Substitutions in a minibinder designed against a bacterial DUF433 domain-containing protein

Target, a DUF433 domain-containing protein: MKYLHADPEIMGGVLVIRGTRIPIDTLLYRLKDGYTLEDLQTKWSYVGPETLRGAIQEALGVAIDVLNKNYAKGISQTQTSPR

Starting binder, 94 residues: SRREAVLEVLRIQFGHLKGLEKALGVPFDIDPTEPGAEEKAKKAIEKMIERVKEKIEEYKREGKDEQAIPDLDVLVEHLKDKKRLVEELYSLLQ

The two are predicted to dock like this:
């Protein structure tokens, strides 16, 4: 991954935004809580906007891939039974 | 199975929390399947949060490296998010 990195010495070994100690989980929870990209750029102004966008894009790419595989199999973890 | 998948995620989360044990001085040696694991984990995370907040106050009081405080603030947020995740994962086991 270009924008995400894990190091045992950083934040207990969780995946962080490369060059920072900010876990991707923390970023994603802020988005889930309604923060905009502009809010995050202000909150973590020391993180370049390319890096922040890139980290989000890498995380979303993983999520999209997982969702497409589940859709292709007709399986969803959170939905009622398919037809 | 769904249960096995949830337990695997819990073990990963507990491993990350174990990785913070030394830095924060809070023991974290909990099997996700042991009795009372959820409450033990939540209490340990709360102690970790308290320890990070204590470090933040020490930095403010002593006037030391202000650049460390933003990273410690992120760690507090991260630990709160971990607590939320642990609660949700155990809810899925019910």
């Amino acid at each position: 991954m270009k924008y995400l990195h894990a190091d045992p010495e950083i934040m207990g070994g969780v995946l962080v935004i490369r060059g920072t100690r900010i876990p991707i989980d923390t970023l994603l929870y802020r988005l889930k809580d309604g923060y905009t990209l502009e809010d995050l750029q202000t909150k973590w102004s020391y993180v370049g906007p390319e890096t922040l966008r890139g980290a989000i894009q890498e995380a979303l790419g993983v999520a999209i891939d997982v969702l497409n595989k589940n859709y292709a199999k007709g399986i969803s973890q959170t939905q009622t039974s398919p037809r | 199975s769904r249960r096995e998948a949830v337990l695997e995620v819990l073990r990963i989360q507990f491993g990350h929390l174990k990785g913070l044990e030394k830095a924060l001085g809070v023991p974290f040696d909990i099997d996700p399947t042991e009795p009372g694991a959820e409450e033990k984990a939540k209490k340990a995370i709360e102690k970790m949060i308290e320890r990070v907040k204590e470090k933040i106050e020490e930095y403010k009081r002593e006037g030391k490296d202000e650049q460390a405080i933003p990273d410690l603030d992120v760690l507090v947020e991260h630990l709160k998010d971990k607590k939320r995740l642990v609660e949700e994962l155990y809810s899925l086991l019910q």

All structures and all gains or losses in binding were computational predictions, and none was checked by experiment.

Trial 1, V74→I, ranked level with the starting design, which remained the baseline. In the binder's third helix, both valine and isoleucine packed against target loop residue I22. Binder E88 gained a hydrogen bond to target Y29, but neither this nor the extra methyl group brought a predicted advantage.

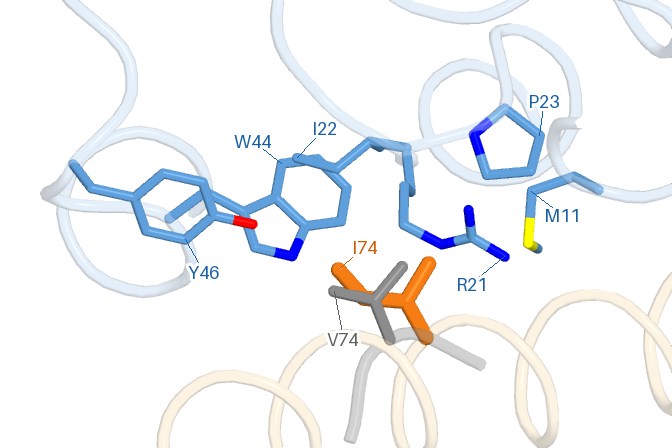
V74→I near target I22, P23 and W44, with the old side chain in gray, the new one in orange and target residues in blue. The close-ups each come from a single predicted structure, whose polar contacts are dashed; a bond that most other predictions lack is treated as absent in the text.

In trial 2, P70→I outperformed the baseline in silico and was carried forward. The proline, in helix 3, had made no stable contact with the target. Isoleucine packed against target loop residue Y46, as did binder Q67. A branched hydrocarbon suits an aromatic ring, and replacing proline may also have steadied the helix.

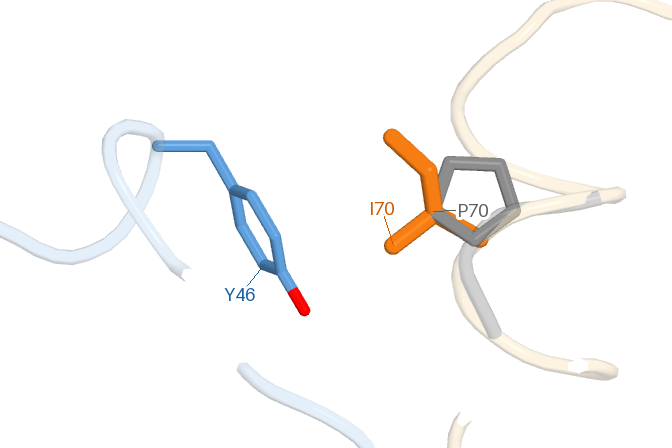
P70→I beside target Y46.

Trial 3, L20→I + D81→F, ranked far worse and was dropped. In helix 1, I20 kept leucine's contact with target M11 but lost G12. In helix 3, F81 packed on target T26 and Y29 but could not form the aspartate's salt bridge to target R30. Binder Q67 also left target Y46, while binder H78 gained a hydrogen bond to target D25. The lost charge pair was a plausible cause, although neither substitution was tested alone.

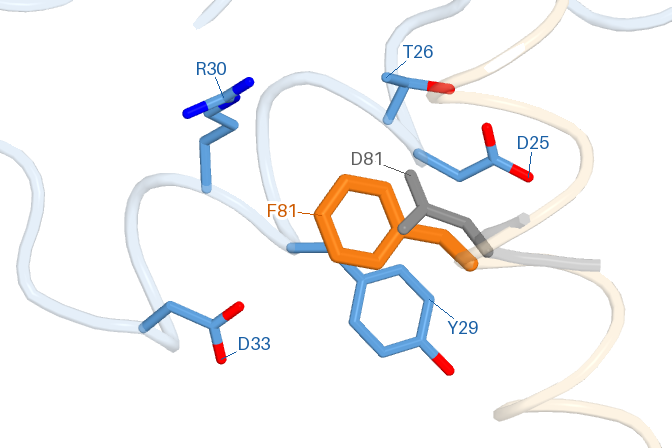
D81→F among target T26, Y29 and R30.

H16→Y underperformed in silico in trial 4 and was not kept. Like histidine, the tyrosine in helix 1 touched target V14, but binder L20 lost target M11 and G12, and binder H78 lost V14. New polar contacts from binder E88 to target Y29 and K32 did not compensate. The larger ring may have pushed the target's M11–V14 loop away from its other partners.

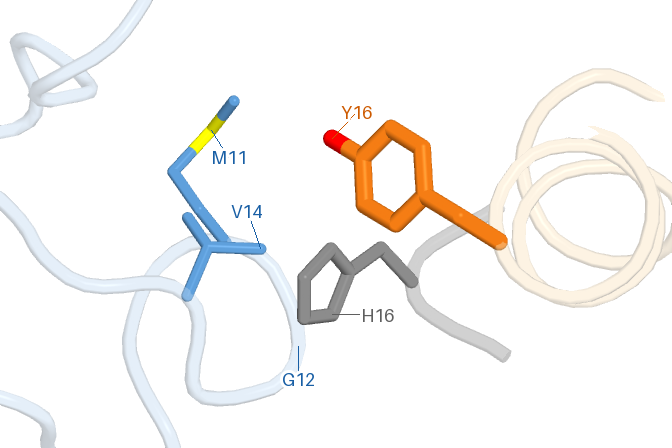
H16→Y with target M11, G12 and V14.

Trial 5 combined D81→E + L85→V and ranked far worse, leaving the baseline unchanged. D81 had packed on target Y29 and paired with R30, whereas L85, a helical turn further along, had only grazed Y29. The variant could not be placed reliably on the target, so its contacts were unknown. Retaining a negative charge at 81 was not enough in this combination.

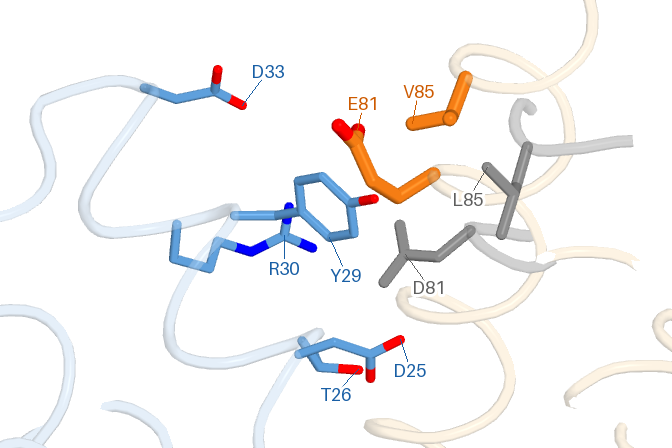
D81→E + L85→V near target Y29 and R30.

The pair in trial 6, H16→R + R84→Y, also fell far below the baseline in silico and was discarded. Y84, in helix 3, stayed on target Y29, giving up both the arginine's salt bridge to target D33 and its proximity to the like-charged R30. R16 still touched target V14, but binder L20 and H78 lost the same loop contacts as in trial 4. That repetition suggested that position 16 tolerated larger side chains poorly.

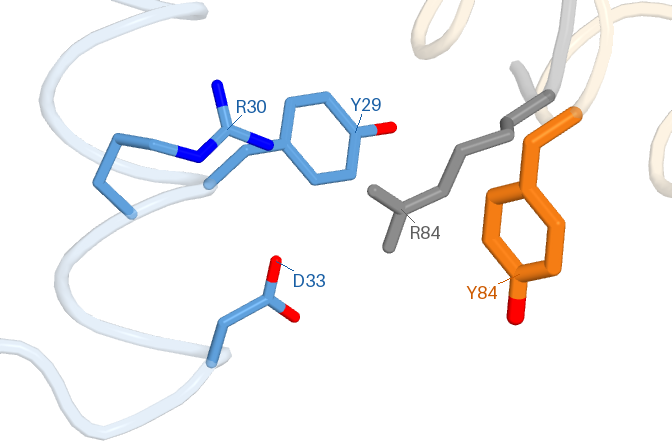
R84→Y with target Y29, R30 and D33.

Trial 7, V52→A + L85→F, ranked better and became the baseline. Position 52, in helix 2, had no lasting target contact with either side chain, and F85 only brushed target Y29, as leucine had. The contacts did not explain the gain, and it could not be assigned to either substitution.

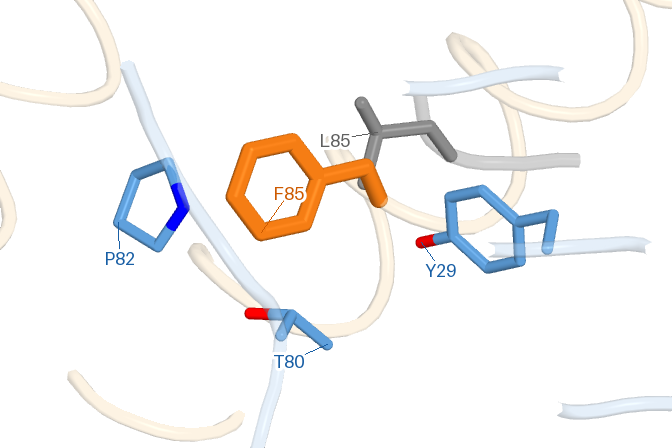
L85→F near target Y29.

In trial 8, V74→I + F85→P underperformed in silico and was set aside. Position 74 still packed on target I22, and position 85 remained marginal to target Y29. Since V74→I alone had been neutral on an earlier baseline, proline was the likelier cause. It lacks a backbone amide hydrogen and may have distorted helix 3.

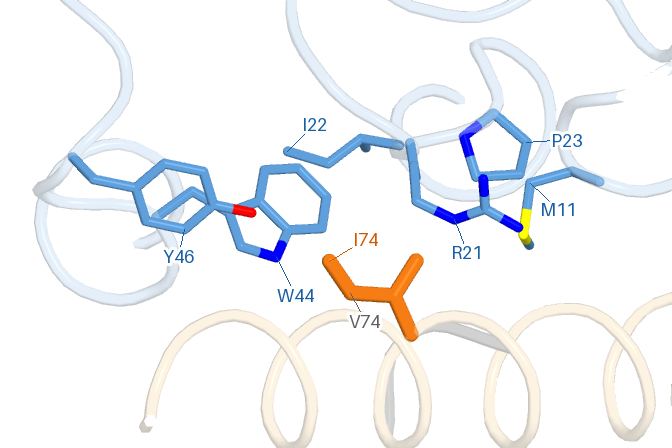
V74→I among target M11, I22, P23 and W44.

I70→E + D81→I, in trial 9, ranked far worse and was rejected. E70 kept the packing on target Y46 and added hydrogen bonds to W44 and Y46. I81 lay against target T26 and Y29 without the R30 salt bridge. Binder H78 also bonded to target D25, and binder F85 settled onto Y29. As in trial 3, extra contacts apparently failed to offset a nonpolar residue facing the arginine, although E70 may have contributed.

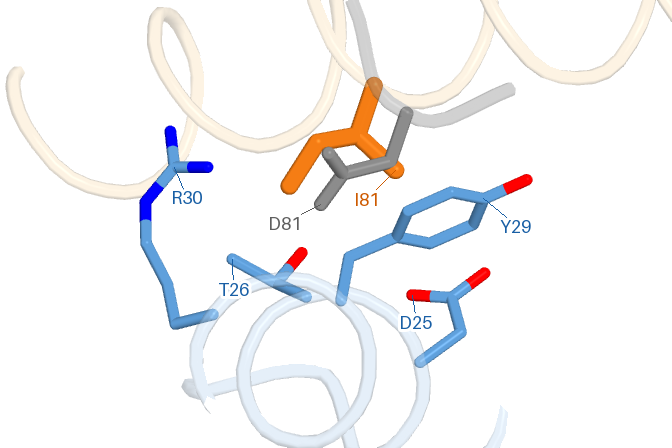
D81→I with target T26, Y29 and R30.

Trial 10, R84→L, left the ranking essentially unchanged and was not adopted. Arginine had packed on target Y29 and paired with D33 while lying close to the positive R30, whereas leucine made no persistent contact. The arginine's attractions and its repulsion may have roughly cancelled.

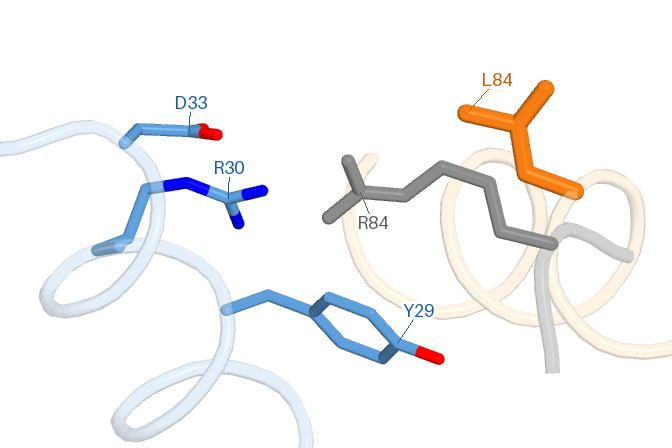
R84→L near target Y29, R30 and D33.

R2→K ranked about the same in trial 11, and the baseline stood. Neither side chain, at the start of helix 1, held a contact with the target, and the positive charge was conserved.

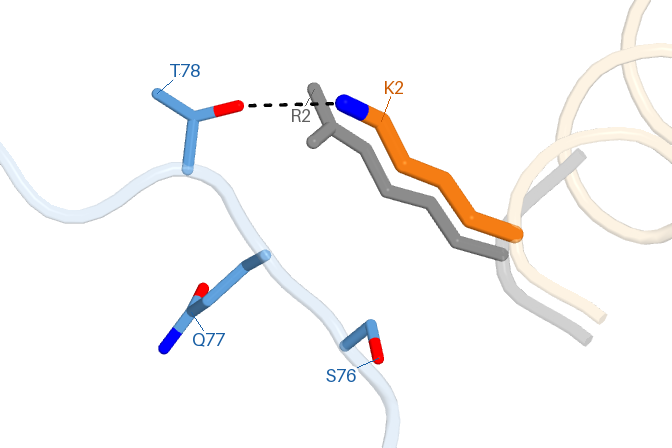
R2→K with target S76, Q77 and T78.

In trial 12, E77→D + K82→Y underperformed by a wide margin in silico and was dropped. Within helix 3, E77 had formed salt bridges to target R30 and K43, and K82 had lightly touched target V14 and D25. No dependable binding arrangement was predicted for the variant. The shorter aspartate may have failed to span the two basic residues, or tyrosine may have crowded the interface.

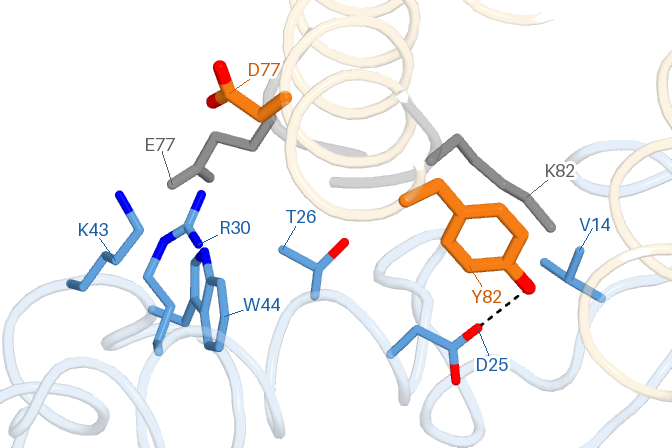
E77→D + K82→Y with target V14, D25, R30 and K43.

Trial 13, L20→F + R84→K, ranked worse and was not retained. F20 touched target M11 and G12 as leucine had, while K84 lost the arginine's contacts with target Y29 and D33. Because losing these had been harmless in trial 10, suspicion fell on the bulkier ring at 20, though a cost specific to lysine was not excluded.

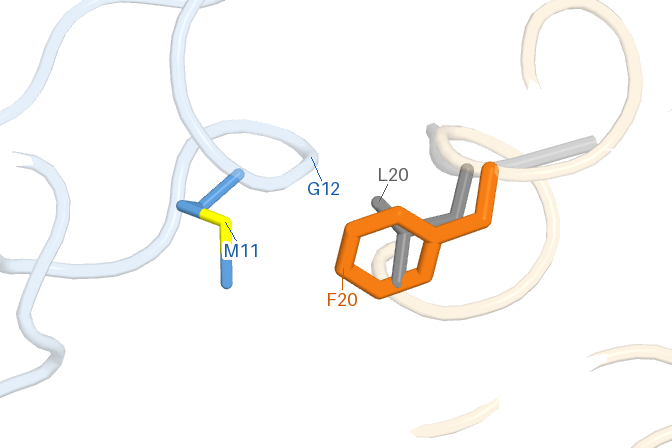
L20→F beside target M11 and G12.

The single substitution in trial 14, H78→N, ranked far worse and was discarded. From helix 3, histidine had packed against target M11, V14 and P23. Asparagine kept only P23 and formed hydrogen bonds to target D25 and T26. The ring probably filled a largely nonpolar site that a small amide could not, and the new hydrogen bonds were a poor exchange.

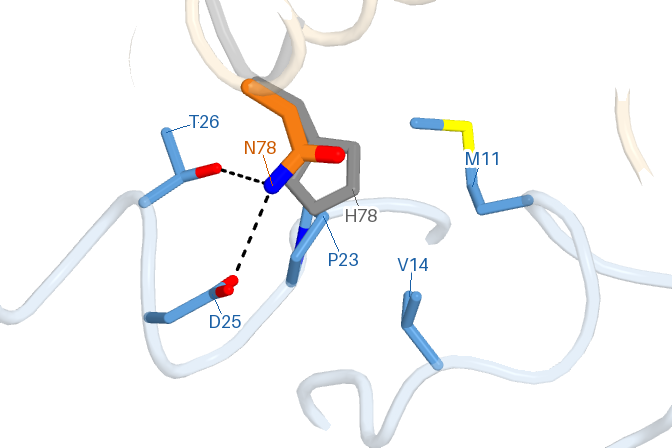
H78→N among target M11, V14, P23, D25 and T26.

Trial 15, E77→W + D81→T, heavily underperformed the baseline in silico and was rejected. W77 packed against target R30 but lost the salt bridges to R30 and K43. T81 touched target T26 and Y29 and offered R30 a hydrogen bond instead of a charge, while binder F85 packed on Y29. Neutral contacts seemed unable to replace the acids facing this basic patch.

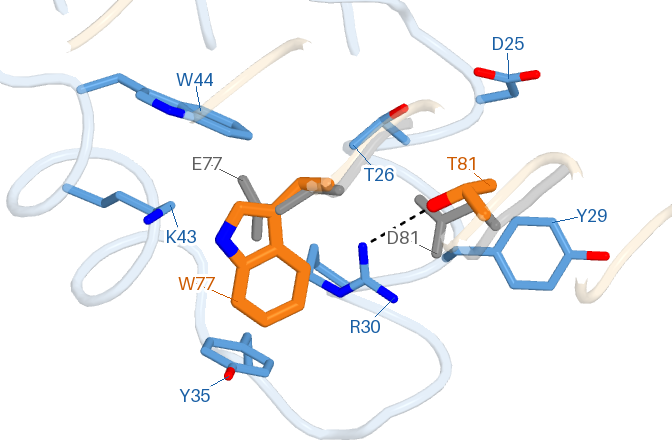
E77→W + D81→T with target T26, Y29, R30 and K43.

With E77→Q + D81→L, trial 16 likewise ranked far worse, and the baseline was kept. The modelled complex was too uncertain for contacts to be assigned. Glutamine preserves roughly the shape of glutamate but not its charge, and leucine is nonpolar, so both acidic partners of target R30 were again absent, which probably accounted for the result.

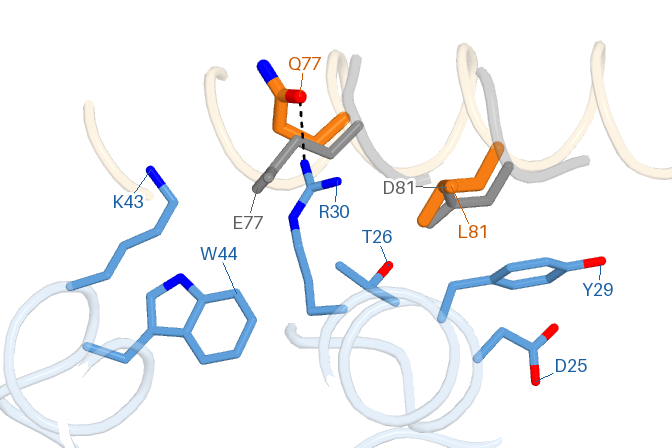
E77→Q + D81→L near target Y29, R30 and K43.

In trial 17, I12→T + R84→F outperformed the baseline in silico and replaced it. Position 12, in helix 1, had no regular target contact before or after. F84 kept the packing on target Y29, losing the D33 salt bridge but also the like-charge approach to R30. Retaining Y29 without the repulsion might explain the contrast with L84 and K84, and the similar Y84 had been tested only alongside H16→R. A contribution from T12 could not be ruled out.

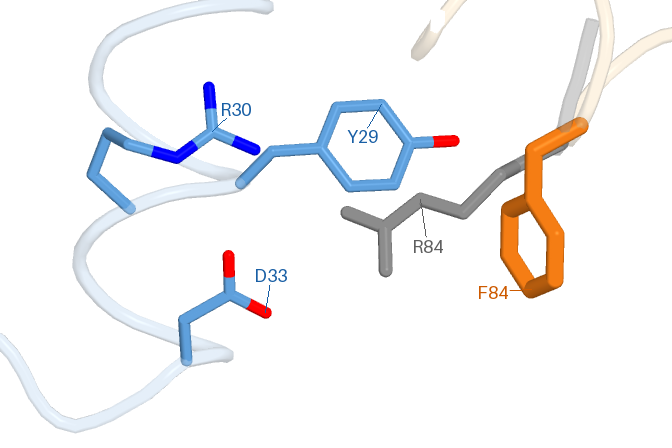
R84→F with target Y29, R30 and D33.

Trial 18, K82→W + F85→I, ranked far worse and was not kept. K82 had only skimmed target V14, and F85 target Y29, yet the variant had no reliably predicted position on the target. Together with trial 12, this hinted that large aromatic residues fitted poorly at 82, although both trials included a second substitution.

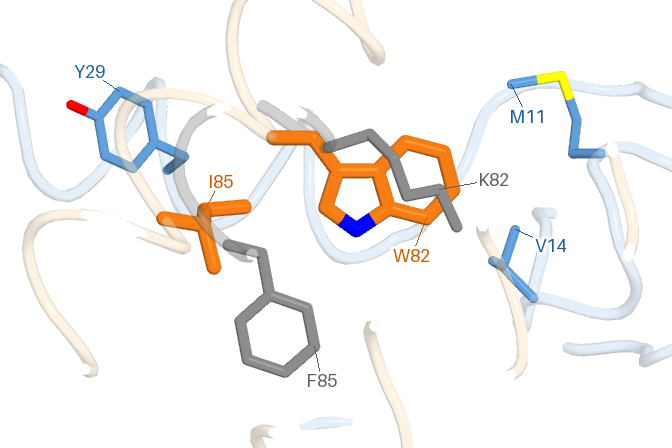
K82→W + F85→I near target M11, V14 and Y29.

The best design was that of trial 17, carrying I12→T + V52→A + P70→I + R84→F + L85→F. It ranked far better than the starting design, and its interface was predicted with confidence.

Final binder: SRREAVLEVLRTQFGHLKGLEKALGVPFDIDPTEPGAEEKAKKAIEKMIERAKEKIEEYKREGKDEQAIIDLDVLVEHLKDKKFFVEELYSLLQ

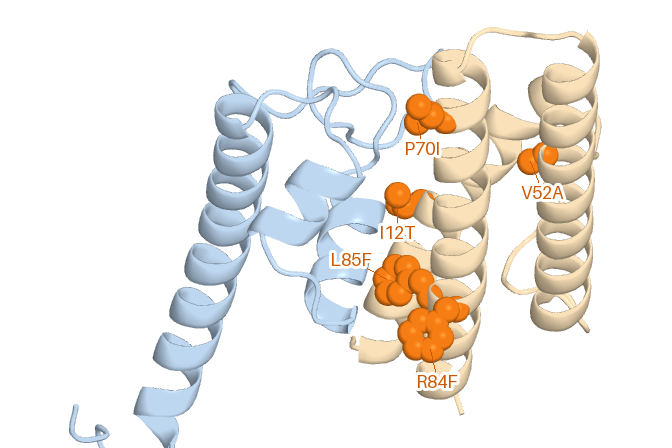
The final complex, with the target in pale blue, the binder in pale orange and side chains that differ from the start as orange spheres.

Overall, the predictions favored a binder whose third helix presented acids to the target's basic helical residues and packed against its loops. Binder E77 paired with target R30 and K43, and binder D81 with R30. Every variant altering either acid ranked far worse, though always with another substitution present. Binder H78 supplied a ring against target M11, V14 and P23, while H16 and L20 held the same M11–V14 loop from helix 1. Binder D71 lay against target R21, and L75 against M11, but neither was varied.

Nonpolar side chains were favored at the other packing sites: isoleucine at binder position 70 against target Y46, the only gain traced to a single substitution, and valine or isoleucine at 74 against target I22. Phenylalanines at 84 and 85, near target Y29, had more tentative support, and the salt bridge to target D33 appeared dispensable. The predictions argued against neutralizing the acids, shrinking H78 or enlarging H16 and, less directly, against replacing L20, placing large aromatics at 82 or putting proline at 85. Added hydrogen bonds did not rescue designs that had lost the central packing or charge pairs.